The binder covers an exposed strand edge on an anti-sigma factor antagonist from Bacteroidota, along with the neighbouring loops and a helical face where hydrophobic side chains lie among charged ones.

Target sequence: MVLSFEGSLDTGTASFAEAEINKHINAHSKVIFNLDQTKFVSSAGLRVFLATAKKMLGLGGSLKICNANEVVTEILDMSGFSSIMDVQPDLDAAMAAFA

The starting design, an 80-residue minibinder: SVPKINNRNLSAKTIKRRKKQRKRLSKEAIKIIKGSSPEEAAALAAYYERVVAAAPPGDDSDEVTFANLFLVAYDISLMQ

Structure prediction before any mutation:
Amino acid sequence: MVLSFEGSLDTGTASFAEAEINKHINAHSKVIFNLDQTKFVSSAGLRVFLATAKKMLGLGGSLKICNANEVVTEILDMSGFSSIMDVQPDLDAAMAAFA
Amino acid sequence: SVPKINNRNLSAKTIKRRKKQRKRLSKEAIKIIKGSSPEEAAALAAYYERVVAAAPPGDDSDEVTFANLFLVAYDISLMQ
């Protein structure tokens, strides 16, 4: 299951994004967040990503992130998110990591 | 086959400002967590959950931004 995020995930869109994400999460779900069109992730957006990862872990599922640009990658790194999350360079790598 | 979650487009100037804000506030949040007992950090996390819950949608103030960043850093600290 691949979810794409376009534009900038900010405080105004984070709750909508969380609601849409939650529609696709089930027990043992394998989900990829494709950030190839994501320019920025707000603090609220990071919370959504982390909450999703924790929820999926509790359901026996797995979340991977791919295609983060330099700005988004730095945001993930400075928040410590990348130390606890599977971040892959592109969609093919993320899909292969689920194999 | 790919659901898209559309977000607002921010100007390059706004992105630069928010990245700088994020860097400053993330460092502060991590410092507080490292200097706190588990009980103190948990109490702060509970407080910041209330701050976020009370905030109107789209609030990008330093207060709400810090609350979210603190909660991220706190959760990550528990996973490590």

All structures and outcomes here are computed, with each substitution's effect inferred from a predicted interface rather than measured.

## Round 1: Asn7→Arg

With Asn7→Arg, predicted affinity stays about where it was. In the loop after the binder's strand, Asn7 hydrogen-bonds to target Glu6 and Thr13 and rests against Gly7, Ser8 and Leu9. Arginine gives up nearly all of this, while a few contacts appear elsewhere. Either those compensate, or asparagine contributes little. The starting design remains the current lead.

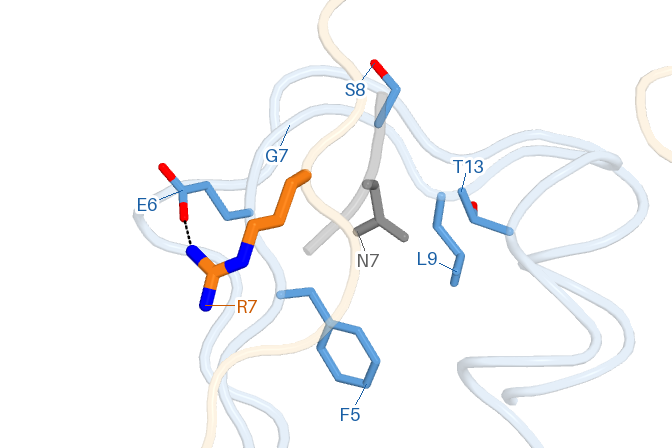
Asn7→Arg, with the old side chain in gray, the new one in orange, and target residues including Glu6, Leu9 and Thr13 in blue. Dashes in these pictures mark polar contacts in a single prediction; a bond that most other predictions lack is treated as absent in the text.

## Round 2: Val52→Ala and Ala73→Gly

With Val52→Ala and Ala73→Gly in place, the target is predicted to be engaged about as well as by the current lead. Val52, in the binder's second helix, only grazes target Arg47, as does alanine. Position 73, in the third helix, has no steady target contact either way, so there is little interface to lose. Neither substitution is kept.

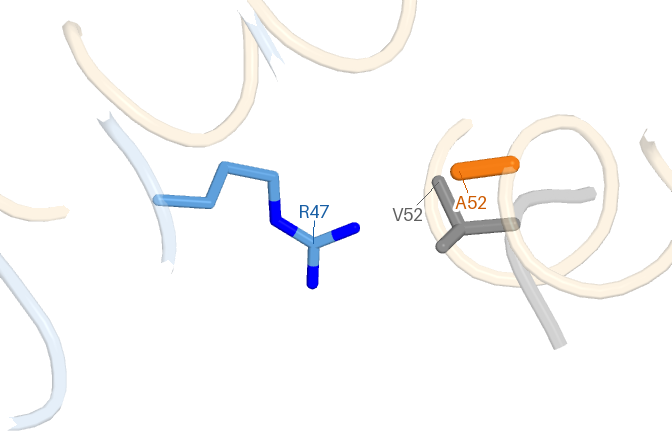
Val52→Ala beside target Arg47.

## Round 3: Arg22→His

Compared with the current lead, Arg22→His produces far tighter predicted binding. Arg22, in the binder's first helix, hydrogen-bonds to the backbone of target Val41 and touches Ser42, Ser43 and Ile75. Histidine sits against Phe40 and both serines, bonding to the Ser43 backbone instead. Along the same helix, binder Ile15, Lys19 and Ser26 pick up target Lys39, Val71 and Met78, respectively. A shorter, mostly neutral side chain plausibly lets the whole helix settle better. This becomes the current lead.

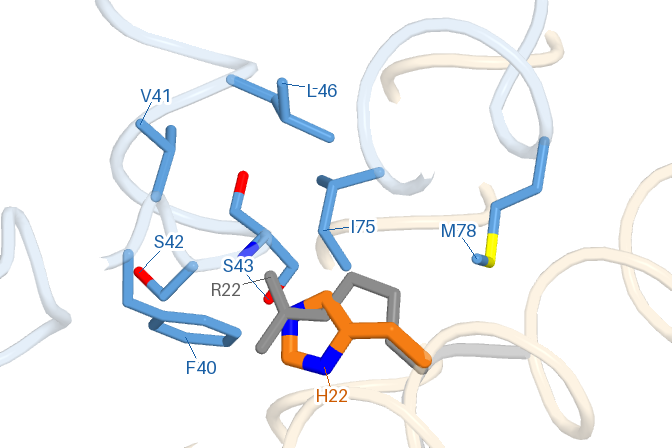
Arg22→His among target Phe40, Val41, Ser42, Ser43 and Ile75.

## Round 4: Pro3→Ser and Asn7→Leu

If Pro3→Ser and Asn7→Leu are applied, predicted binding goes up sharply. Serine has the backbone NH that proline lacks, and it extends the strand pairing from target Ser4 to Val2, though proline's contacts with target Leu3 and His24 go. Leucine keeps the backbone pairing with target Glu6 and trades asparagine's side-chain hydrogen bonds for contact with target Phe5 and Phe16. Longer pairing and hydrophobic burial could both help, and this round cannot separate them. Both are carried forward in the new lead.

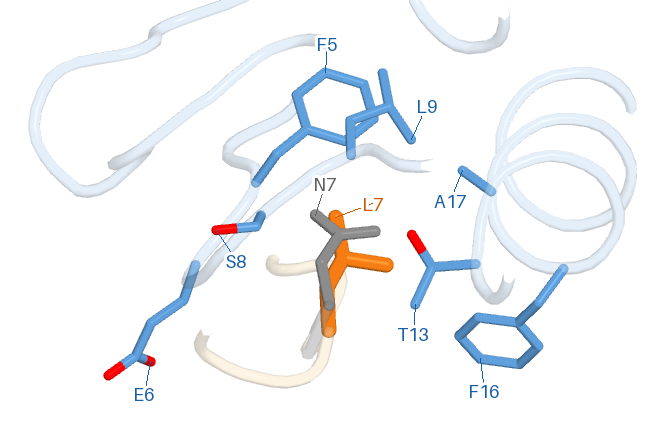
Asn7→Leu with target Phe5, Leu9, Thr13 and Phe16.

## Round 5: Ile5→Tyr and Arg8→Tyr

Together, Ile5→Tyr and Arg8→Tyr are expected to lower affinity. On the binder's strand, Tyr5 retains isoleucine's contacts with target Phe5, Phe16 and Glu20 and adds a hydrogen bond to His24. In the following loop, Tyr8 adds target Asp10 and Gly12, while binder Leu10 loses Asp10. The contacts, mostly gains, do not explain the decline. The pair is dropped.

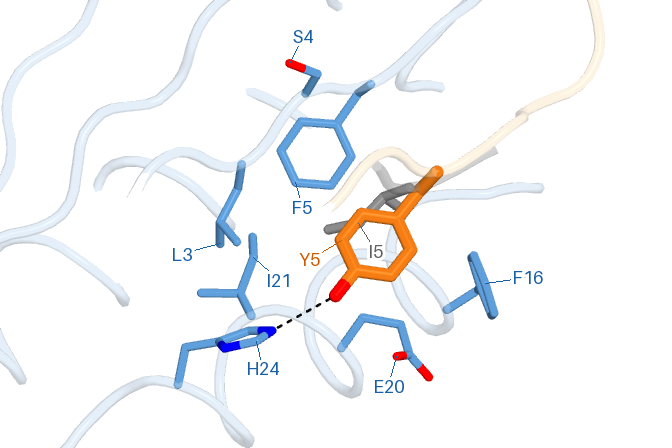
Ile5→Tyr near target Phe5, Phe16, Glu20 and His24.

## Round 6: Lys19→Arg and Asp59→Met

With Lys19→Arg and Asp59→Met, modelled affinity is essentially unchanged. Arginine preserves lysine's salt bridge to target Glu74 and its contact with Val71. Binder loop residue 59 bonds to target Thr11 through its backbone, which methionine does too. The current lead stands.

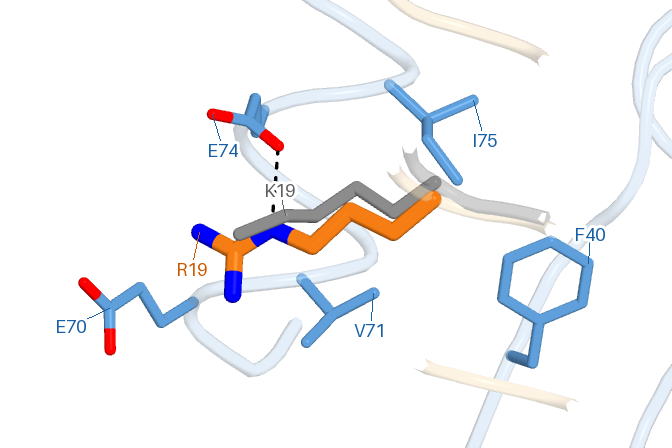
Lys19→Arg beside target Val71 and Glu74.

## Round 7: Leu7→Trp

With Leu7→Trp in place, predicted engagement of the target is far worse than with the current lead. Tryptophan keeps all of leucine's partners and also presses against target Glu6 and Ala17, while the salt bridge to target Asp10 passes from binder Arg18 to Arg8. The indole is probably too bulky to sit comfortably here, so touching more residues need not mean a better fit. Leucine stays.

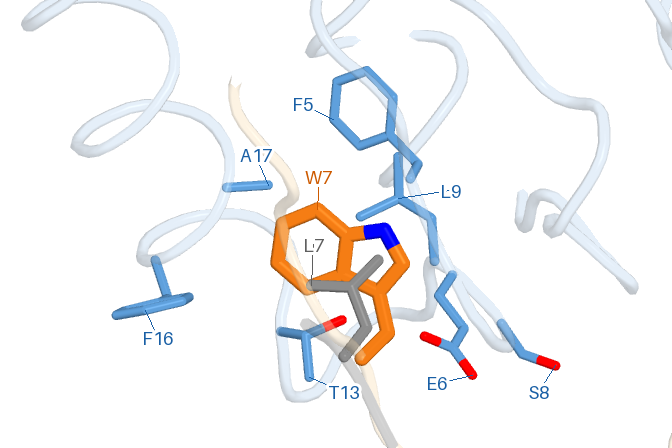
Leu7→Trp with target Phe5, Leu9, Phe16 and Ala17.

## Round 8: Ser3→Ile and Asn6→Asp

Ser3→Ile and Asn6→Asp produce computed binding equivalent to the current lead's. Isoleucine maintains the backbone pairing and adds contact with target Met1 and His24. Aspartate puts a negative charge near target Glu6, which loses its salt bridge to binder Lys4. The effects may cancel or may both be small, but the pairing evidently does not require serine. Neither is kept.

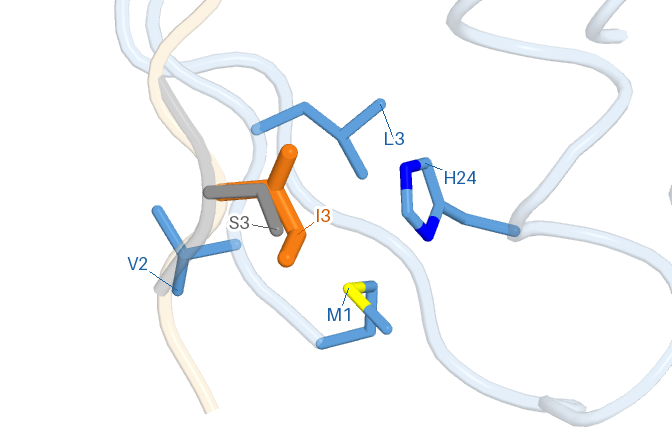
Ser3→Ile alongside target Met1, Val2, Leu3 and His24.

## Round 9: Leu69→Tyr

If Leu69→Tyr is applied, binding is predicted to go down. Either residue reaches from the binder's third helix to target Ser43, but with tyrosine, binder His22 loses target Phe40 and Ser42 and bonds to the Ile75 backbone. Since positions 22 and 69 both meet that serine, the larger ring may be crowding the histidine aside. Leucine is retained.

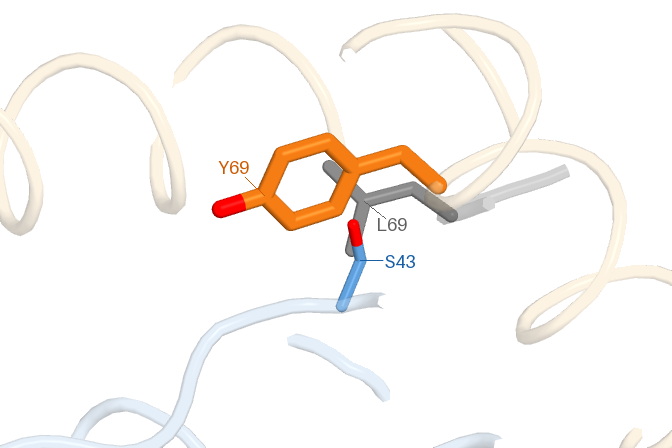
Leu69→Tyr next to target Ser43.

## Round 10: Asn6→Glu

Asn6→Glu is expected to leave affinity intact. The binder's asparagine only brushes target Glu6 and Phe16, and its replacement brings a like charge close to the target's glutamate. Any repulsion seems minor, perhaps because solvent screens it. The current lead is unchanged.

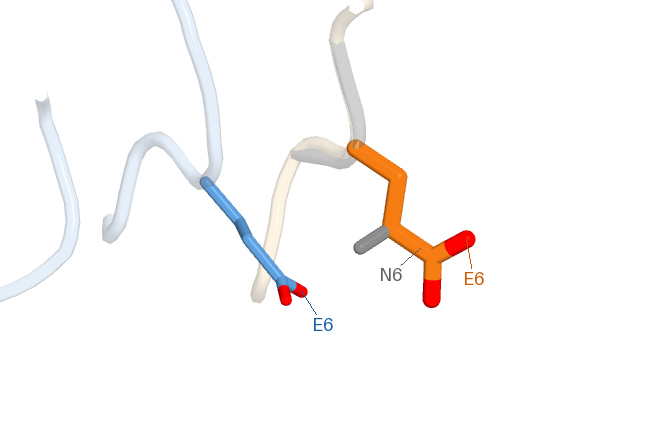
Binder Asn6→Glu opposite target Glu6.

## Round 11: Lys4→Thr and Asn6→Met

With Lys4→Thr and Asn6→Met, predicted affinity holds steady. Threonine gives up lysine's salt bridge to target Glu6 and touches target Ser4, while methionine lies against that glutamate. The bridge therefore looks dispensable, or at least replaceable. Neither substitution is carried forward.

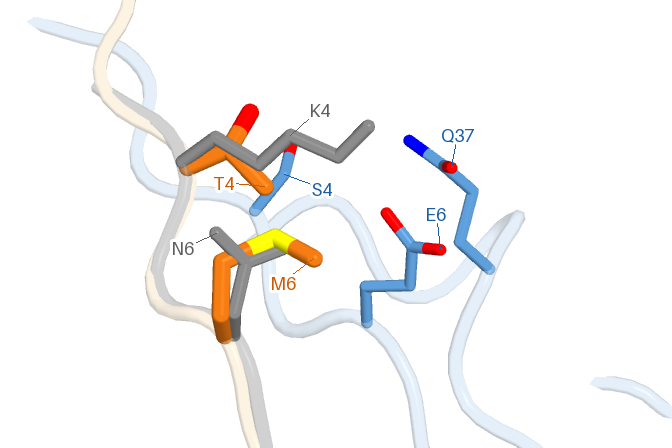
Lys4→Thr and Asn6→Met with target Ser4, Glu6 and Gln37.

## Round 12: Asn9→Gly and Asp75→Glu

With Asn9→Gly and Asp75→Glu in place, the modelled binder engages the target about as well as the current lead does. Binder loop position 9 is marginal to the interface before and after. In the third helix, glutamate reproduces aspartate's contact with target Leu50 and salt bridge to Lys54, suggesting that either length of acid serves. The pair is not adopted.

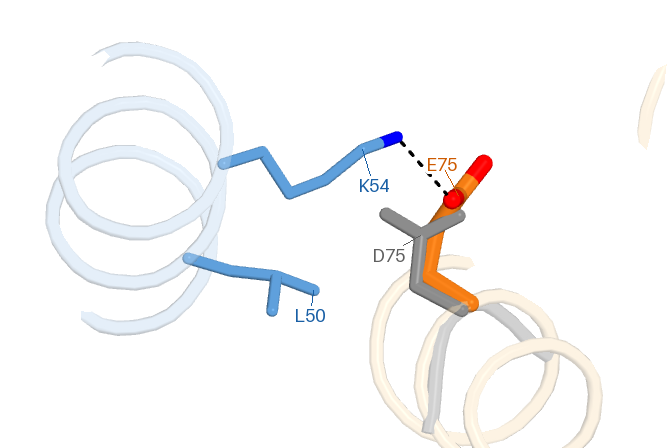
Asp75→Glu beside target Leu50 and Lys54.

## Round 13: His22→Met

His22→Met gives predicted binding on a par with the current lead. Methionine covers target Phe40, Ser42 and Ser43 without histidine's hydrogen bond or its contact with Ile75. This suggests that the gain in round 3 owes more to replacing a long, charged arginine with something that fits against Phe40 than to a particular hydrogen bond. Histidine stays.

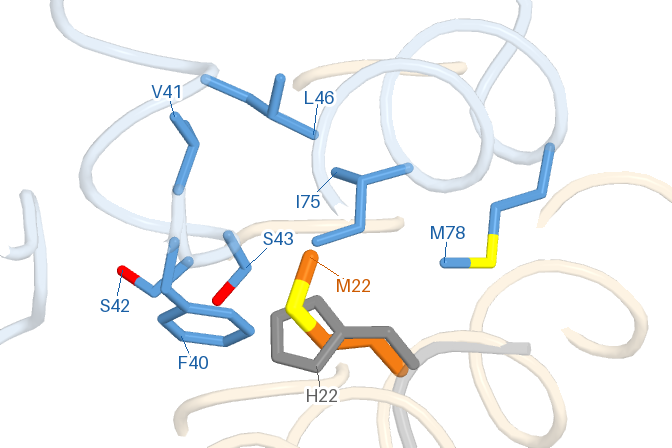
His22→Met among target Phe40, Ser42, Ser43 and Ile75.

## Round 14: Ser26→Val and Asp59→His

If Ser26→Val and Asp59→His are applied, computed binding goes down. Valine, in the binder's first helix, keeps target Met78 and adds Ser79, while His59 loses the backbone hydrogen bond to target Thr11. Binder Lys19 also loses target Val71, and binder His22 leaves Phe40 and Ser42, as in round 9. A shifted helix or a loosened loop could be responsible. Both substitutions are dropped.

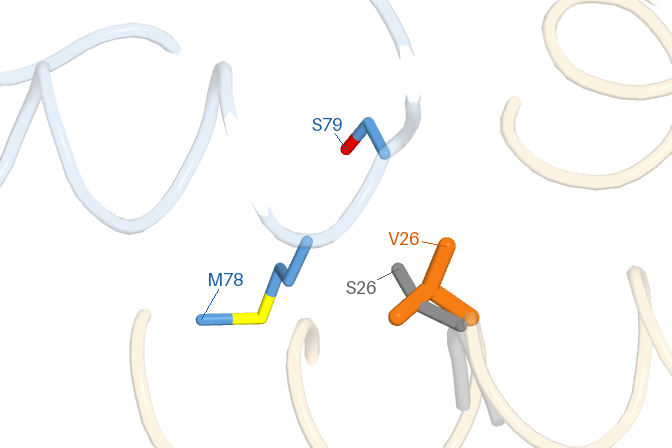
Ser26→Val near target Met78 and Ser79.

## Round 15: Asn6→Glu and Val52→Glu

Asn6→Glu with Val52→Glu is expected to leave affinity much as it is. Binder position 6 again places a like charge near target Glu6. Binder Glu52 forms a salt bridge to target Arg47, but binder Glu49 loses its own, so the arginine appears simply to change partners. The current lead stands.

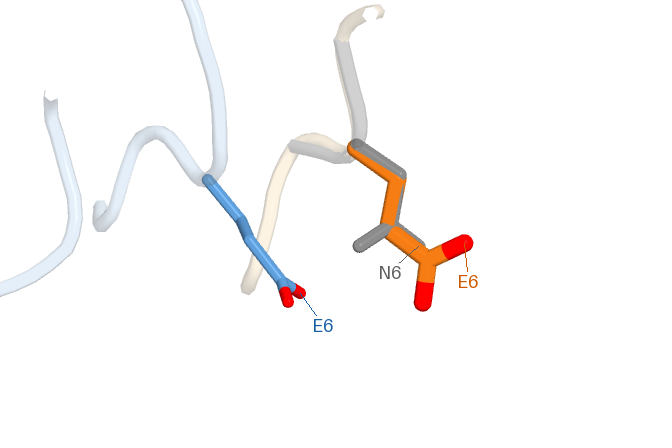
Binder Asn6→Glu close to target Glu6.

## Round 16: Ile5→Val and Val52→Lys

With Ile5→Val and Val52→Lys, predicted affinity falls. Valine keeps the strand pairing and the same neighbours, but offers target Phe5 and Phe16 less hydrophobic surface. Lysine puts a positive charge beside target Arg47, at a position where alanine and glutamate are tolerated. Reduced burial, repulsion or both could account for the loss, and neither change is kept.

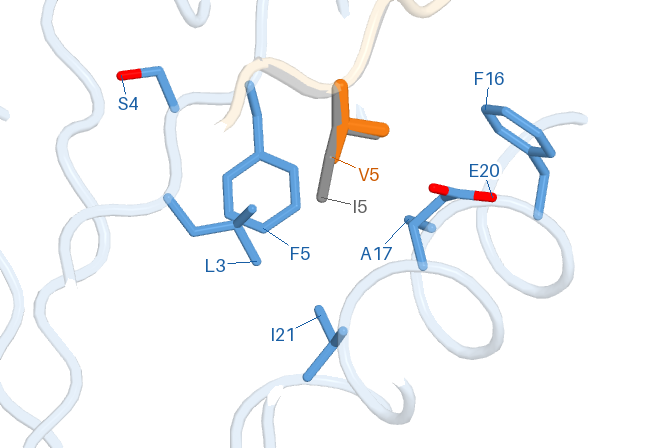
Ile5→Val with target Phe5, Phe16 and Glu20.

## Round 17: Ile76→Leu

With Ile76→Leu in place, predicted engagement matches that of the current lead. From the binder's third helix, leucine still covers target Gly80, Phe81 and Ile84 and also reaches Leu50, while binder Gln80 loses its hydrogen bond to target Ser83. This hydrophobic patch seems to accept either isomer. Isoleucine is retained.

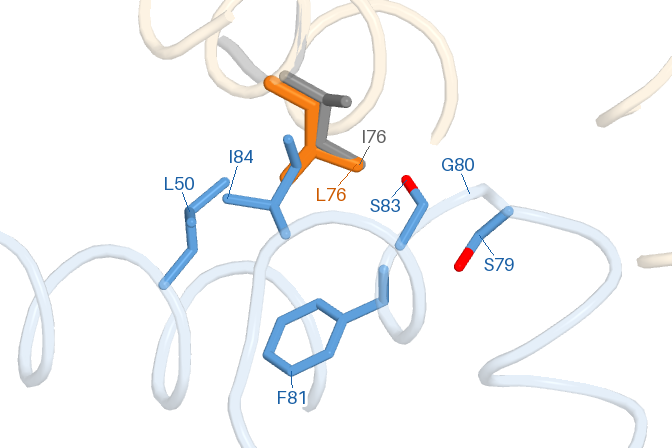
Ile76→Leu among target Leu50, Gly80, Phe81 and Ile84.

## Round 18: Lys19→Arg

Lys19→Arg alone produces modelled binding equivalent to the current lead's. As in round 6, the contact with target Val71 and the salt bridge to Glu74 persist, while binder His22 slips off target Ile75. Either positive side chain appears adequate, and lysine stays.

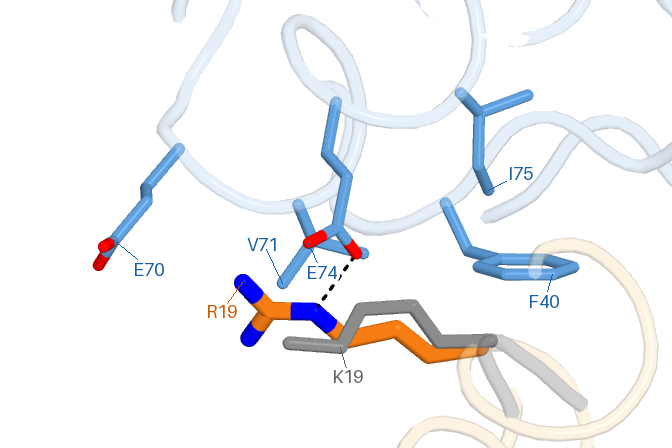
Lys19→Arg with target Val71, Glu74 and Ile75.

## The best design and what the predictions favor

The best design is the one from round 4, carrying Pro3→Ser, Asn7→Leu and Arg22→His, and its predicted binding is far better than the starting design's.

Its sequence: SVSKINLRNLSAKTIKRRKKQHKRLSKEAIKIIKGSSPEEAAALAAYYERVVAAAPPGDDSDEVTFANLFLVAYDISLMQ

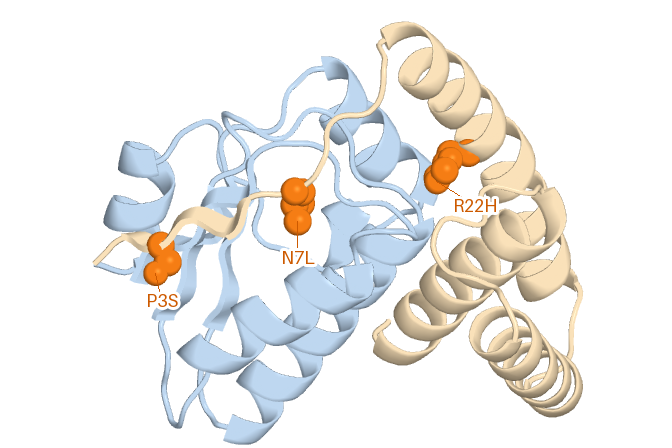
The whole final complex, with the target in pale blue, the binder in pale orange and the side chains that differ from the start as orange spheres.

The predictions favor a binder strand paired with target Val2, Ser4 and Glu6, with serine or isoleucine at binder position 3. Medium-sized aliphatic side chains, binder Ile5 and Leu7, cover target Phe5 and Phe16, while binder positions 4 and 6 are permissive.

On the helices, they favor histidine or methionine at binder position 22 against target Phe40, Ser42 and Ser43, with leucine nearby at 69 and isoleucine or leucine at 76 over target Phe81 and Ile84. Complementary charges complete the modelled interface: a base at binder 19 for target Glu74, an acid at 75 for Lys54, and an acid at 49 or 52 for Arg47.

They disfavor tryptophan at binder position 7, arginine at 22 and tyrosine at 69. Tyrosines at 5 and 8, Val26 with His59, and Val5 with Lys52 are also best avoided, though the evidence against them comes only from those pairs.